Fitting a minibinder to a Youngiibacter acetyltransferase

An arginine sits on a helix of this Youngiibacter acetyltransferase, offering a binder both a positive charge and a long flank to pack against. Our 67-residue minibinder meets it and the nearby loops with its second and third helices. Every complex here is a model, and every binding outcome is a prediction rather than a measurement.

Target: MDNINVRLADQGDINRIAELFDRLCDRLESGINYPGWKKGVYPDRRTAELYVGKGELHVITVGGRIAGTIVLSNEPEDAYEEVKWRYDWEYDKILVIRTFTVDPEFWGKGLGERLLDHASSFGIINGIKAMRLDVLETNIPAIRLYENSGFEYAGTVDLRLNIPGLKWFRLYEKKI

Starting binder, our first lead: MSLSPEEEFRRKLEEMKEAIKAGRLPMREALRYYVKASYKAADDPELSEKYDKAFDEVWGELLRELQ

In silico complex, binder last:
């Protein structure tokens, strides 16, 4: 079970991506819910439908089974304007990472790092100069992954979600 | 006249749908609006189901536009 590939998802992947999101949300509910996500709300089938339809959702597969996702888009959150980024490129040169998931069955196998490496390579090929993301300030595992992957802290902001417990997010940037 | 929570949700969704079709609003904003509403209705299963149903009607139309 060692063929690992990363590719853009297509319409035929939506059901399996939705199932991955449901399994992930079940696991988060039964343990520590670091990202603060909610089954049936986010991420869910509608998330997959949106980002597959926009051509922005990439999957990592292990032996043909979808084991993780990463969404790469040029669209920031409104609150991103509240920090002074180290680099001052327009967003047509910036990829924003969203919906970065790994199926719990595949945790501990380095798939997150493989997805972030894909994001860098994809960005470079497409003329992107930096990647940006936000992460809930209490999501320590994701913060460690990003920092170990070369992302630099840019500030903490209120993402203006108006959802209890989902207010303060650390913003990160990585020049590529 | 005061609208019920479901009626207000549907009214706002229709406004967003028209703005999205006109290119004035990104489609993800409708999904974000649904997400926020679902969190607010978390302790009210009946309202949550009404929001879910109302959103799926609009969402289906928007997905067809995207494709």
């Amino acid at each position: 079970m060692d063929n690992i590939n990363v590719r853009l998802a297509d319409q035929g992947d939506i059901n399996r991506i939705a199932e991955l999101f449901d399994r992930l949300c079940d696991r988060l509910e039964s343990g520590i819910n670091y990202p603060g996500w909610k089954k049936g709300v986010y991420p869910d089938r509608r998330t997959a439908e949106l980002y597959v339809g926009k051509g922005e959702l990439h999957v990592i597969t292990v032996g043909g089974r979808i084991a993780g996702t990463i969404v790469l888009s040029n669209e920031p959150e409104d609150a991103y304007e509240e920090v002074k980024w180290r680099y001052d490129w327009e967003y047509d040169k910036i990829l924003v990472i969203r919906t970065f998931t790994v199926d719990p069955e595949f945790w501990g196998k380095g798939l997150g790092e493989r997805l972030l490496d894909h994001a860098s390579s994809f960005g470079i090929i497409n003329g992107i100069k930096a990647m940006r993301l936000d992460v809930l300030e209490t999501n320590i595992p994701a913060i460690r992954l990003y920092e170990n992957s070369g992302f630099e802290y840019a500030g903490t902001v209120d993402l203006r979600l108006n959802i209890p417990g989902l207010k303060w997010f650390r913003l990160y940037e990585k020049k590529i | 006249m005061s609208l019920s929570p479901e009626e207000e949700f549907r009214r706002k969704l229709e406004e967003m749908k028209e703005a999205i079709k006109a290119g004035r609003l990104p489609m993800r904003e409708a999904l974000r609006y649904y997400v926020k509403a679902s969190y607010k209705a978390a302790d009210d299963p009946e309202l949550s189901e009404k929001y879910d149903k109302a959103f799926d009607e609009v969402w289906g139309e928007l997905l067809r536009e995207l494709q």

Problem: In which direction does K36→Q push predicted binding?

Solution: Upward. On the binder's second helix, K36 hydrogen-bonds to the backbone of target R160 and lies against L161. Glutamine bonds to the L161 backbone instead and adds contact with target I163, so a shorter, neutral side chain may fit this loop better. This mutant becomes the current lead.

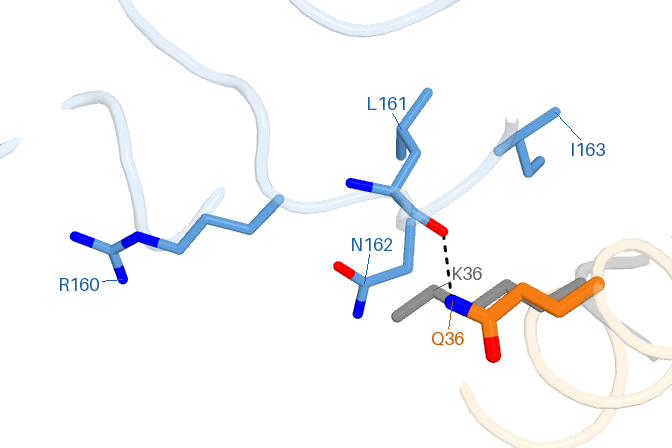
K36→Q beside target R160 to I163, with the old side chain gray, the new one orange and target residues blue. These views use one predicted model apiece and draw its polar contacts as dashes; the text counts only contacts that most of the models share.

Problem: What does R32→Y/Y39→F/D52→F do to predicted binding?

Solution: It weakens it sharply. Binder positions 32 and 52 give up salt bridges to target E77 and R46, although both still touch those partners. Phenylalanine at 39, lacking a hydroxyl, drops the hydrogen bond to the target's G36 backbone. Any of these losses could matter.

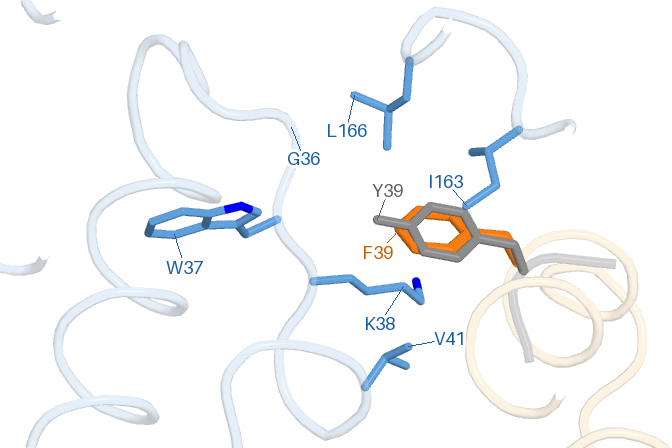
Y39→F among target G36, K38, V41 and I163.

Problem: Imagine the current lead with S38→M/L63→N. How would its modeled affinity compare?

Solution: It would be higher. Both positions keep their target partners, V41 for 38 and E49 for 63, while binder Y34 gains a hydrogen bond to the target's G40 backbone. Methionine may cover the greasy valine better than serine, but neither edit is tested alone. Both carry forward.

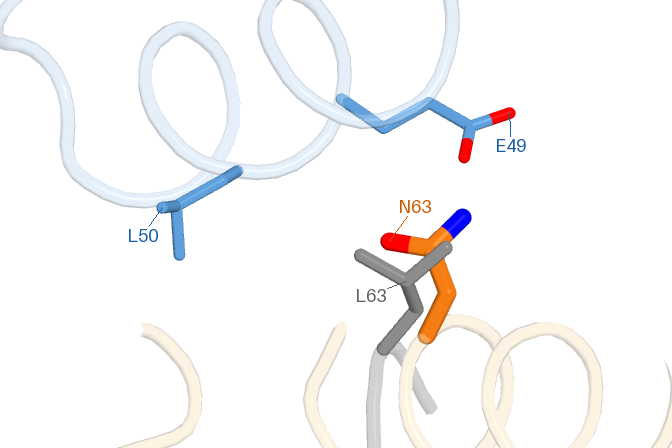
L63→N near target E49 and L50.

Problem: Would the binder be expected to bind better or worse after L31→W?

Solution: Much worse. Binder L31 rests against target R46, and with tryptophan there the model finds no convincing placement. The big ring may simply not fit.

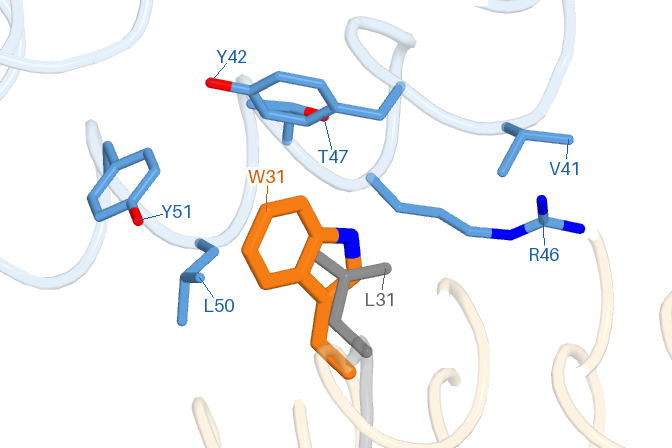
L31→W with target Y42, R46, T47 and L50.

Problem: How would computed binding shift with R28→K/Y34→L/Q36→E?

Solution: It would probably fall steeply. The binder shifts, and K28 pairs with target D78, where arginine paired with E75 and E77. Leucine cannot make Y34's hydrogen bonds to target G40 and R46, and E36 loses the bond to the target's L161 backbone, perhaps because glutamate has no hydrogen to donate.

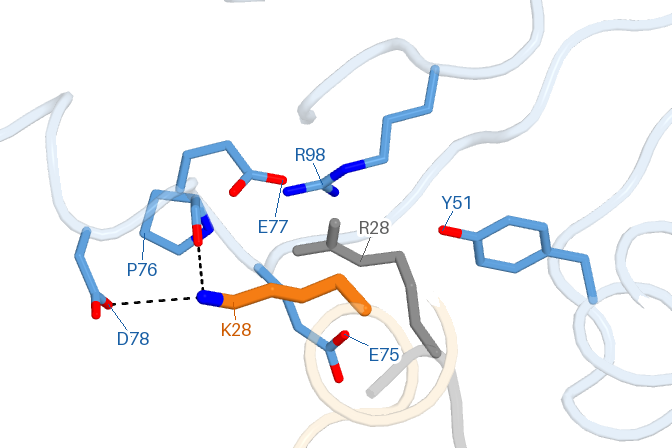
R28→K near target E75, E77 and D78, with the old binder laid onto the new pose.

Problem: Which way does R32→Y/M38→N/F55→M push predicted binding?

Solution: Far downward. Tyrosine at 32 again trades the salt bridge to target E77 for a hydrogen bond and packing. Binder M55 still touches target R46, but Y34 loses its hydrogen bond there. A new bond from binder N38 to target K38 apparently cannot compensate.

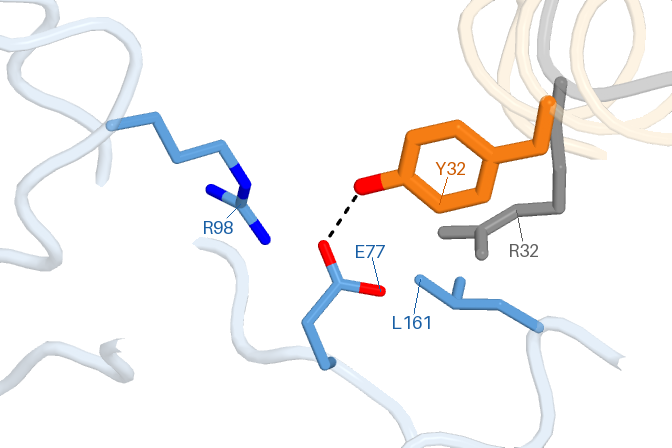
R32→Y beside target E77, R98 and L161.

Problem: What does L31→F/D52→E do to modeled binding?

Solution: It weakens it. Binder F31 reaches beyond target R46 to Y42, T47 and L50, but E52 only grazes R46, where aspartate formed a salt bridge. Keeping a charge need not preserve its geometry, and that loss may outweigh the added packing.

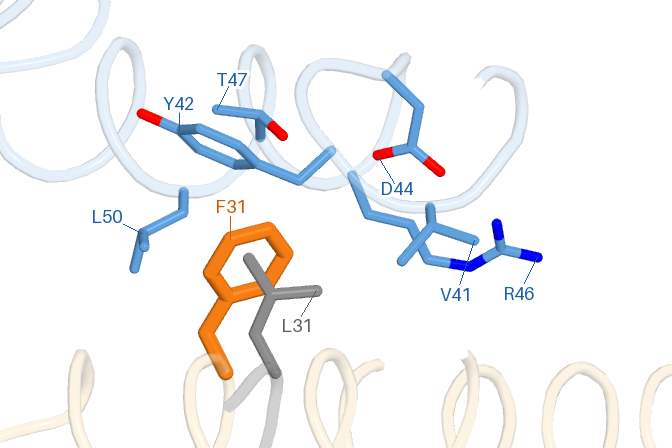
L31→F among target Y42, R46, T47 and L50.

Problem: Imagine a mutant differing from the current lead only by F55→T. How would its predicted affinity compare?

Solution: It would be far lower. On the binder's third helix, threonine still touches target R46, but binder L31 loses its contact there. The broad ring probably covers the arginine and braces its neighbors as a small, branched side chain cannot.

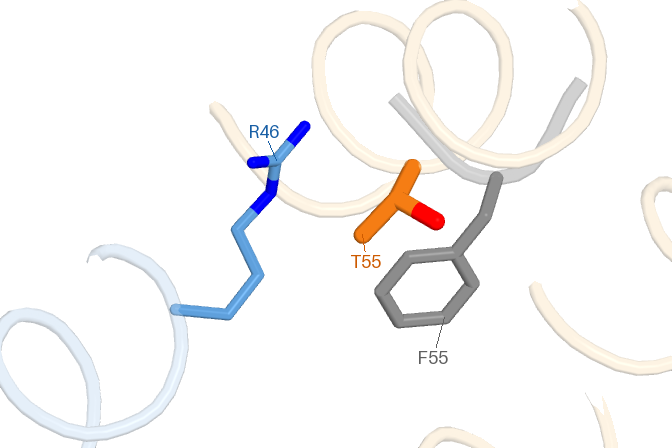
F55→T next to target R46.

Problem: Should we expect better or worse binding after R32→E?

Solution: Far worse. Binder R32 forms a salt bridge with target E77, and the mutant has no reliable docked position. Reversing the charge plausibly turns attraction into repulsion.

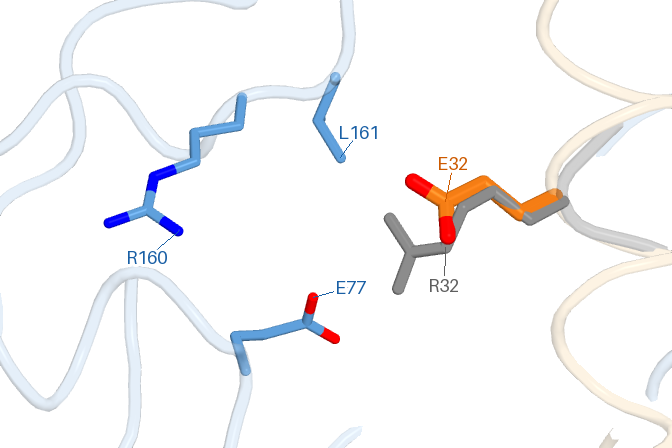
R32→E near target E77, with the mutant laid onto the earlier design's pose.

Problem: How would predicted binding shift with Y34→F/Q36→L/A42→V?

Solution: It would likely drop a long way. The first two edits remove the groups that hydrogen-bond to target G40, R46 and L161, and the third enlarges a binder loop residue that skims target K38. No trustworthy complex emerges, so the cause stays open.

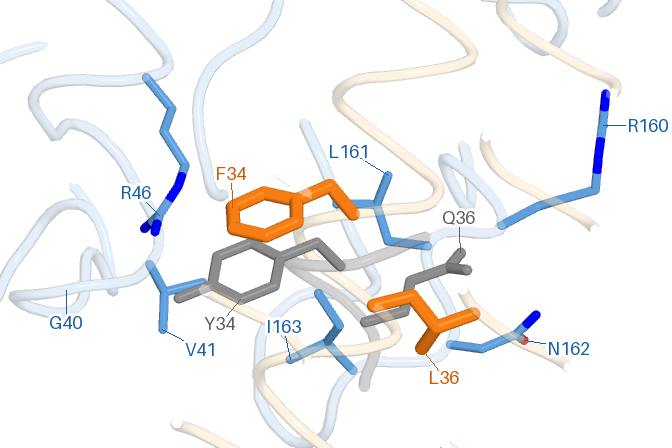
Y34→F/Q36→L with target G40, R46, L161 and I163.

Problem: In which direction does A42→M/F55→I/N63→Q move computed binding?

Solution: Steeply downward. Binder M42 now leans on target K38, but Q63 hardly reaches target E49. Isoleucine still touches target R46, while binder Y34 loses its bonds to G40 and R46. As with threonine, removing the ring at 55 is a reasonable suspect.

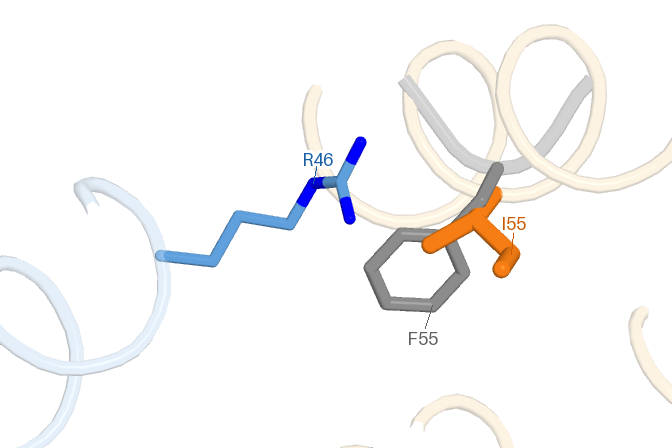
F55→I next to target R46.

Problem: What does R28→K/Y34→W/N63→L do to predicted binding?

Solution: It strengthens it. Binder K28 keeps the salt bridge to target E75 but not E77, and remains near the like-charged R98. Tryptophan gives up Y34's hydrogen bonds and spans target V41 and R46, while the restored leucine touches E49. Broader packing at 34 could explain the gain, though the edits cannot be separated. All three enter the current lead.

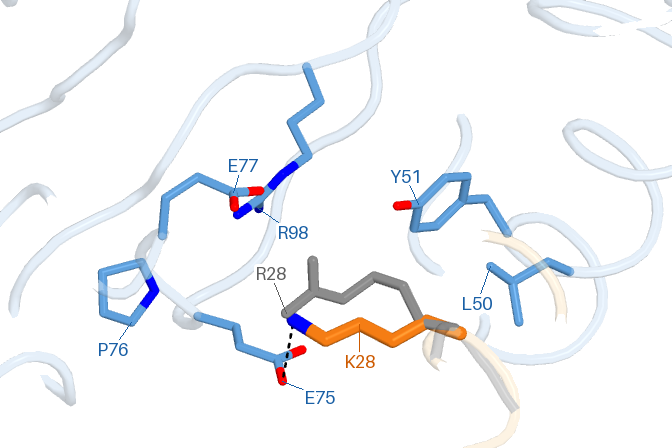
R28→K near target E75, E77 and R98.

Problem: Imagine the current lead with D52→Q/W59→Y. How would its expected affinity compare?

Solution: It would be much lower. Neutral Q52 cannot form aspartate's salt bridge to target R46. Binder W59 lies across target R46 and L50 and hydrogen-bonds to E49, whereas the smaller tyrosine makes no lasting contact. Both edits loosen the grip on the same target helix.

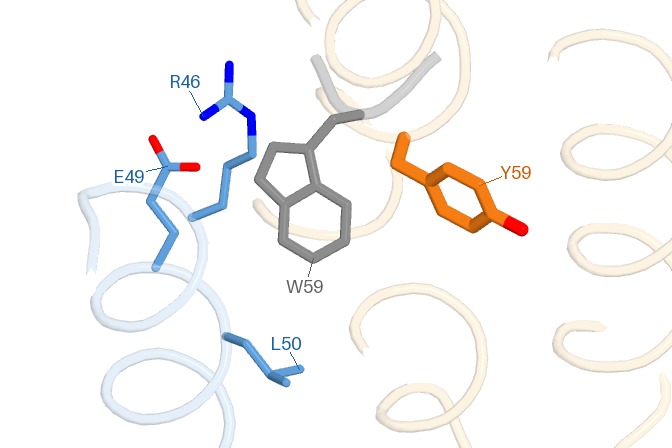
W59→Y beside target R46, E49 and L50.

Problem: Would modeled binding be better or worse after V35→F/D56→E?

Solution: Much worse, with no dependable pose. In the current lead, binder V35 nestles against target V41 and Y42, and D56 pairs with target R46. Both replacements are larger, so crowding or a misplaced charge might be responsible.

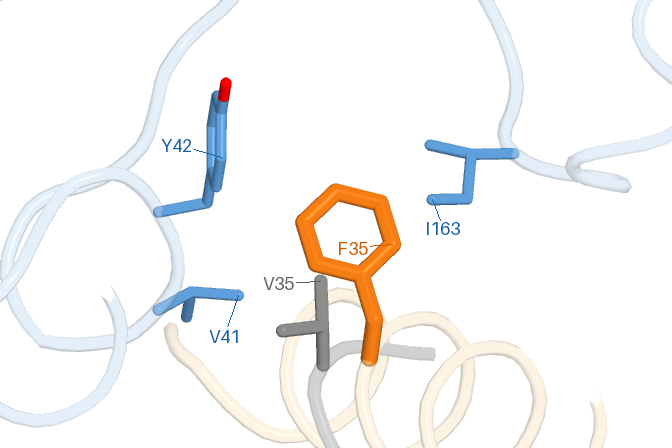
V35→F among target V41, Y42 and I163.

Problem: How would predicted binding shift with Y39→R?

Solution: It would probably weaken greatly. Binder Y39 sits among target K38, V41, I163 and L166 and hydrogen-bonds to the G36 and K38 backbones. Arginine yields no credible complex, perhaps because it brings positive charge into a greasy pocket edged by lysine.

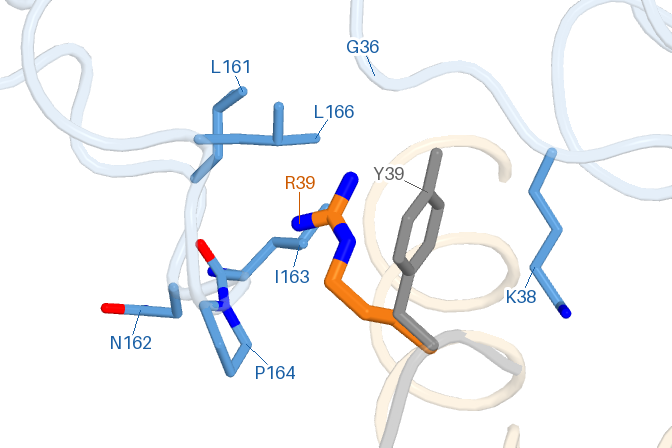
Y39→R near target K38, I163 and L166, with the mutant laid onto the earlier design's pose.

Problem: Which way does L31→S/R32→N/Y39→E push computed binding?

Solution: Far downward. The binder loses leucine's packing on target R46 and L50, arginine's salt bridge to E77, and tyrosine's pocket. It lands elsewhere, with S31 and N32 bonding to target R170 and E39 pairing with target R144. These new polar contacts appear to be poor substitutes.

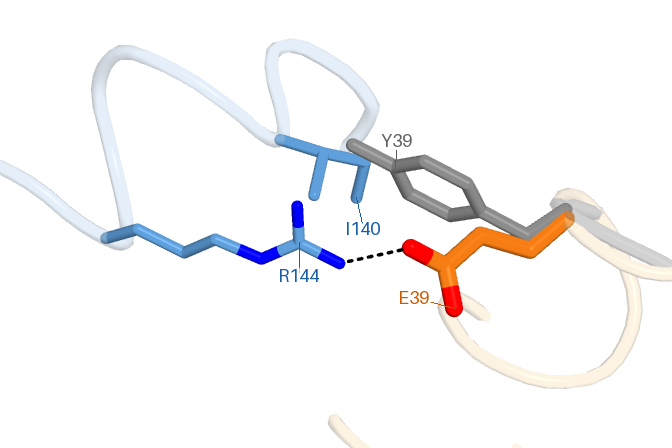
Y39→E near target I140 and R144, with the old binder laid onto the new pose.

The best design overall carries R28→K/Y34→W/K36→Q/S38→M, with position 63 back at leucine. Its interface is modeled with confidence, and it is predicted to bind far better than the start.

Final binder: MSLSPEEEFRRKLEEMKEAIKAGRLPMKEALRYWVQAMYKAADDPELSEKYDKAFDEVWGELLRELQ

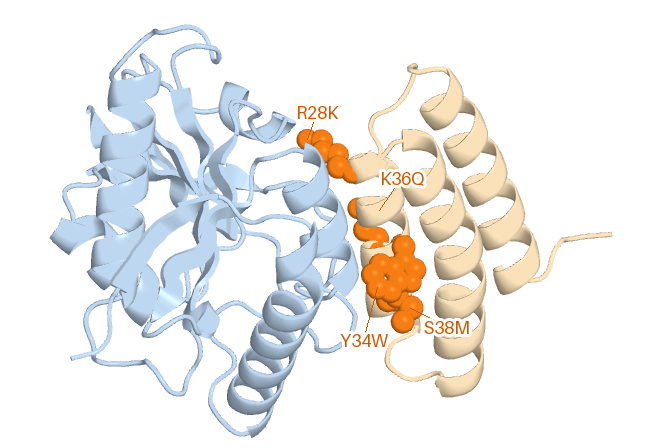
The final complex, with the target pale blue, the binder pale orange and side chains that differ from the start as orange spheres.

So what does this target want? The predictions favor surrounding its R46 with binder aspartates at 52 and 56, leucine at 31, and aromatic rings at 34, 55 and 59. Facing the target's loops, they favor tyrosine at 39, compact valine at 35, methionine at 38 and glutamine at 36, where a hydrogen bond reaches the backbone. Positive side chains at 28 and 32 complement target E75 and E77.

The clearest warnings come from single edits: the models disfavor tryptophan at 31, glutamate at 32, arginine at 39 and threonine at 55. Changing either aspartate, V35 or W59 also looks risky, though that evidence comes only from combined edits.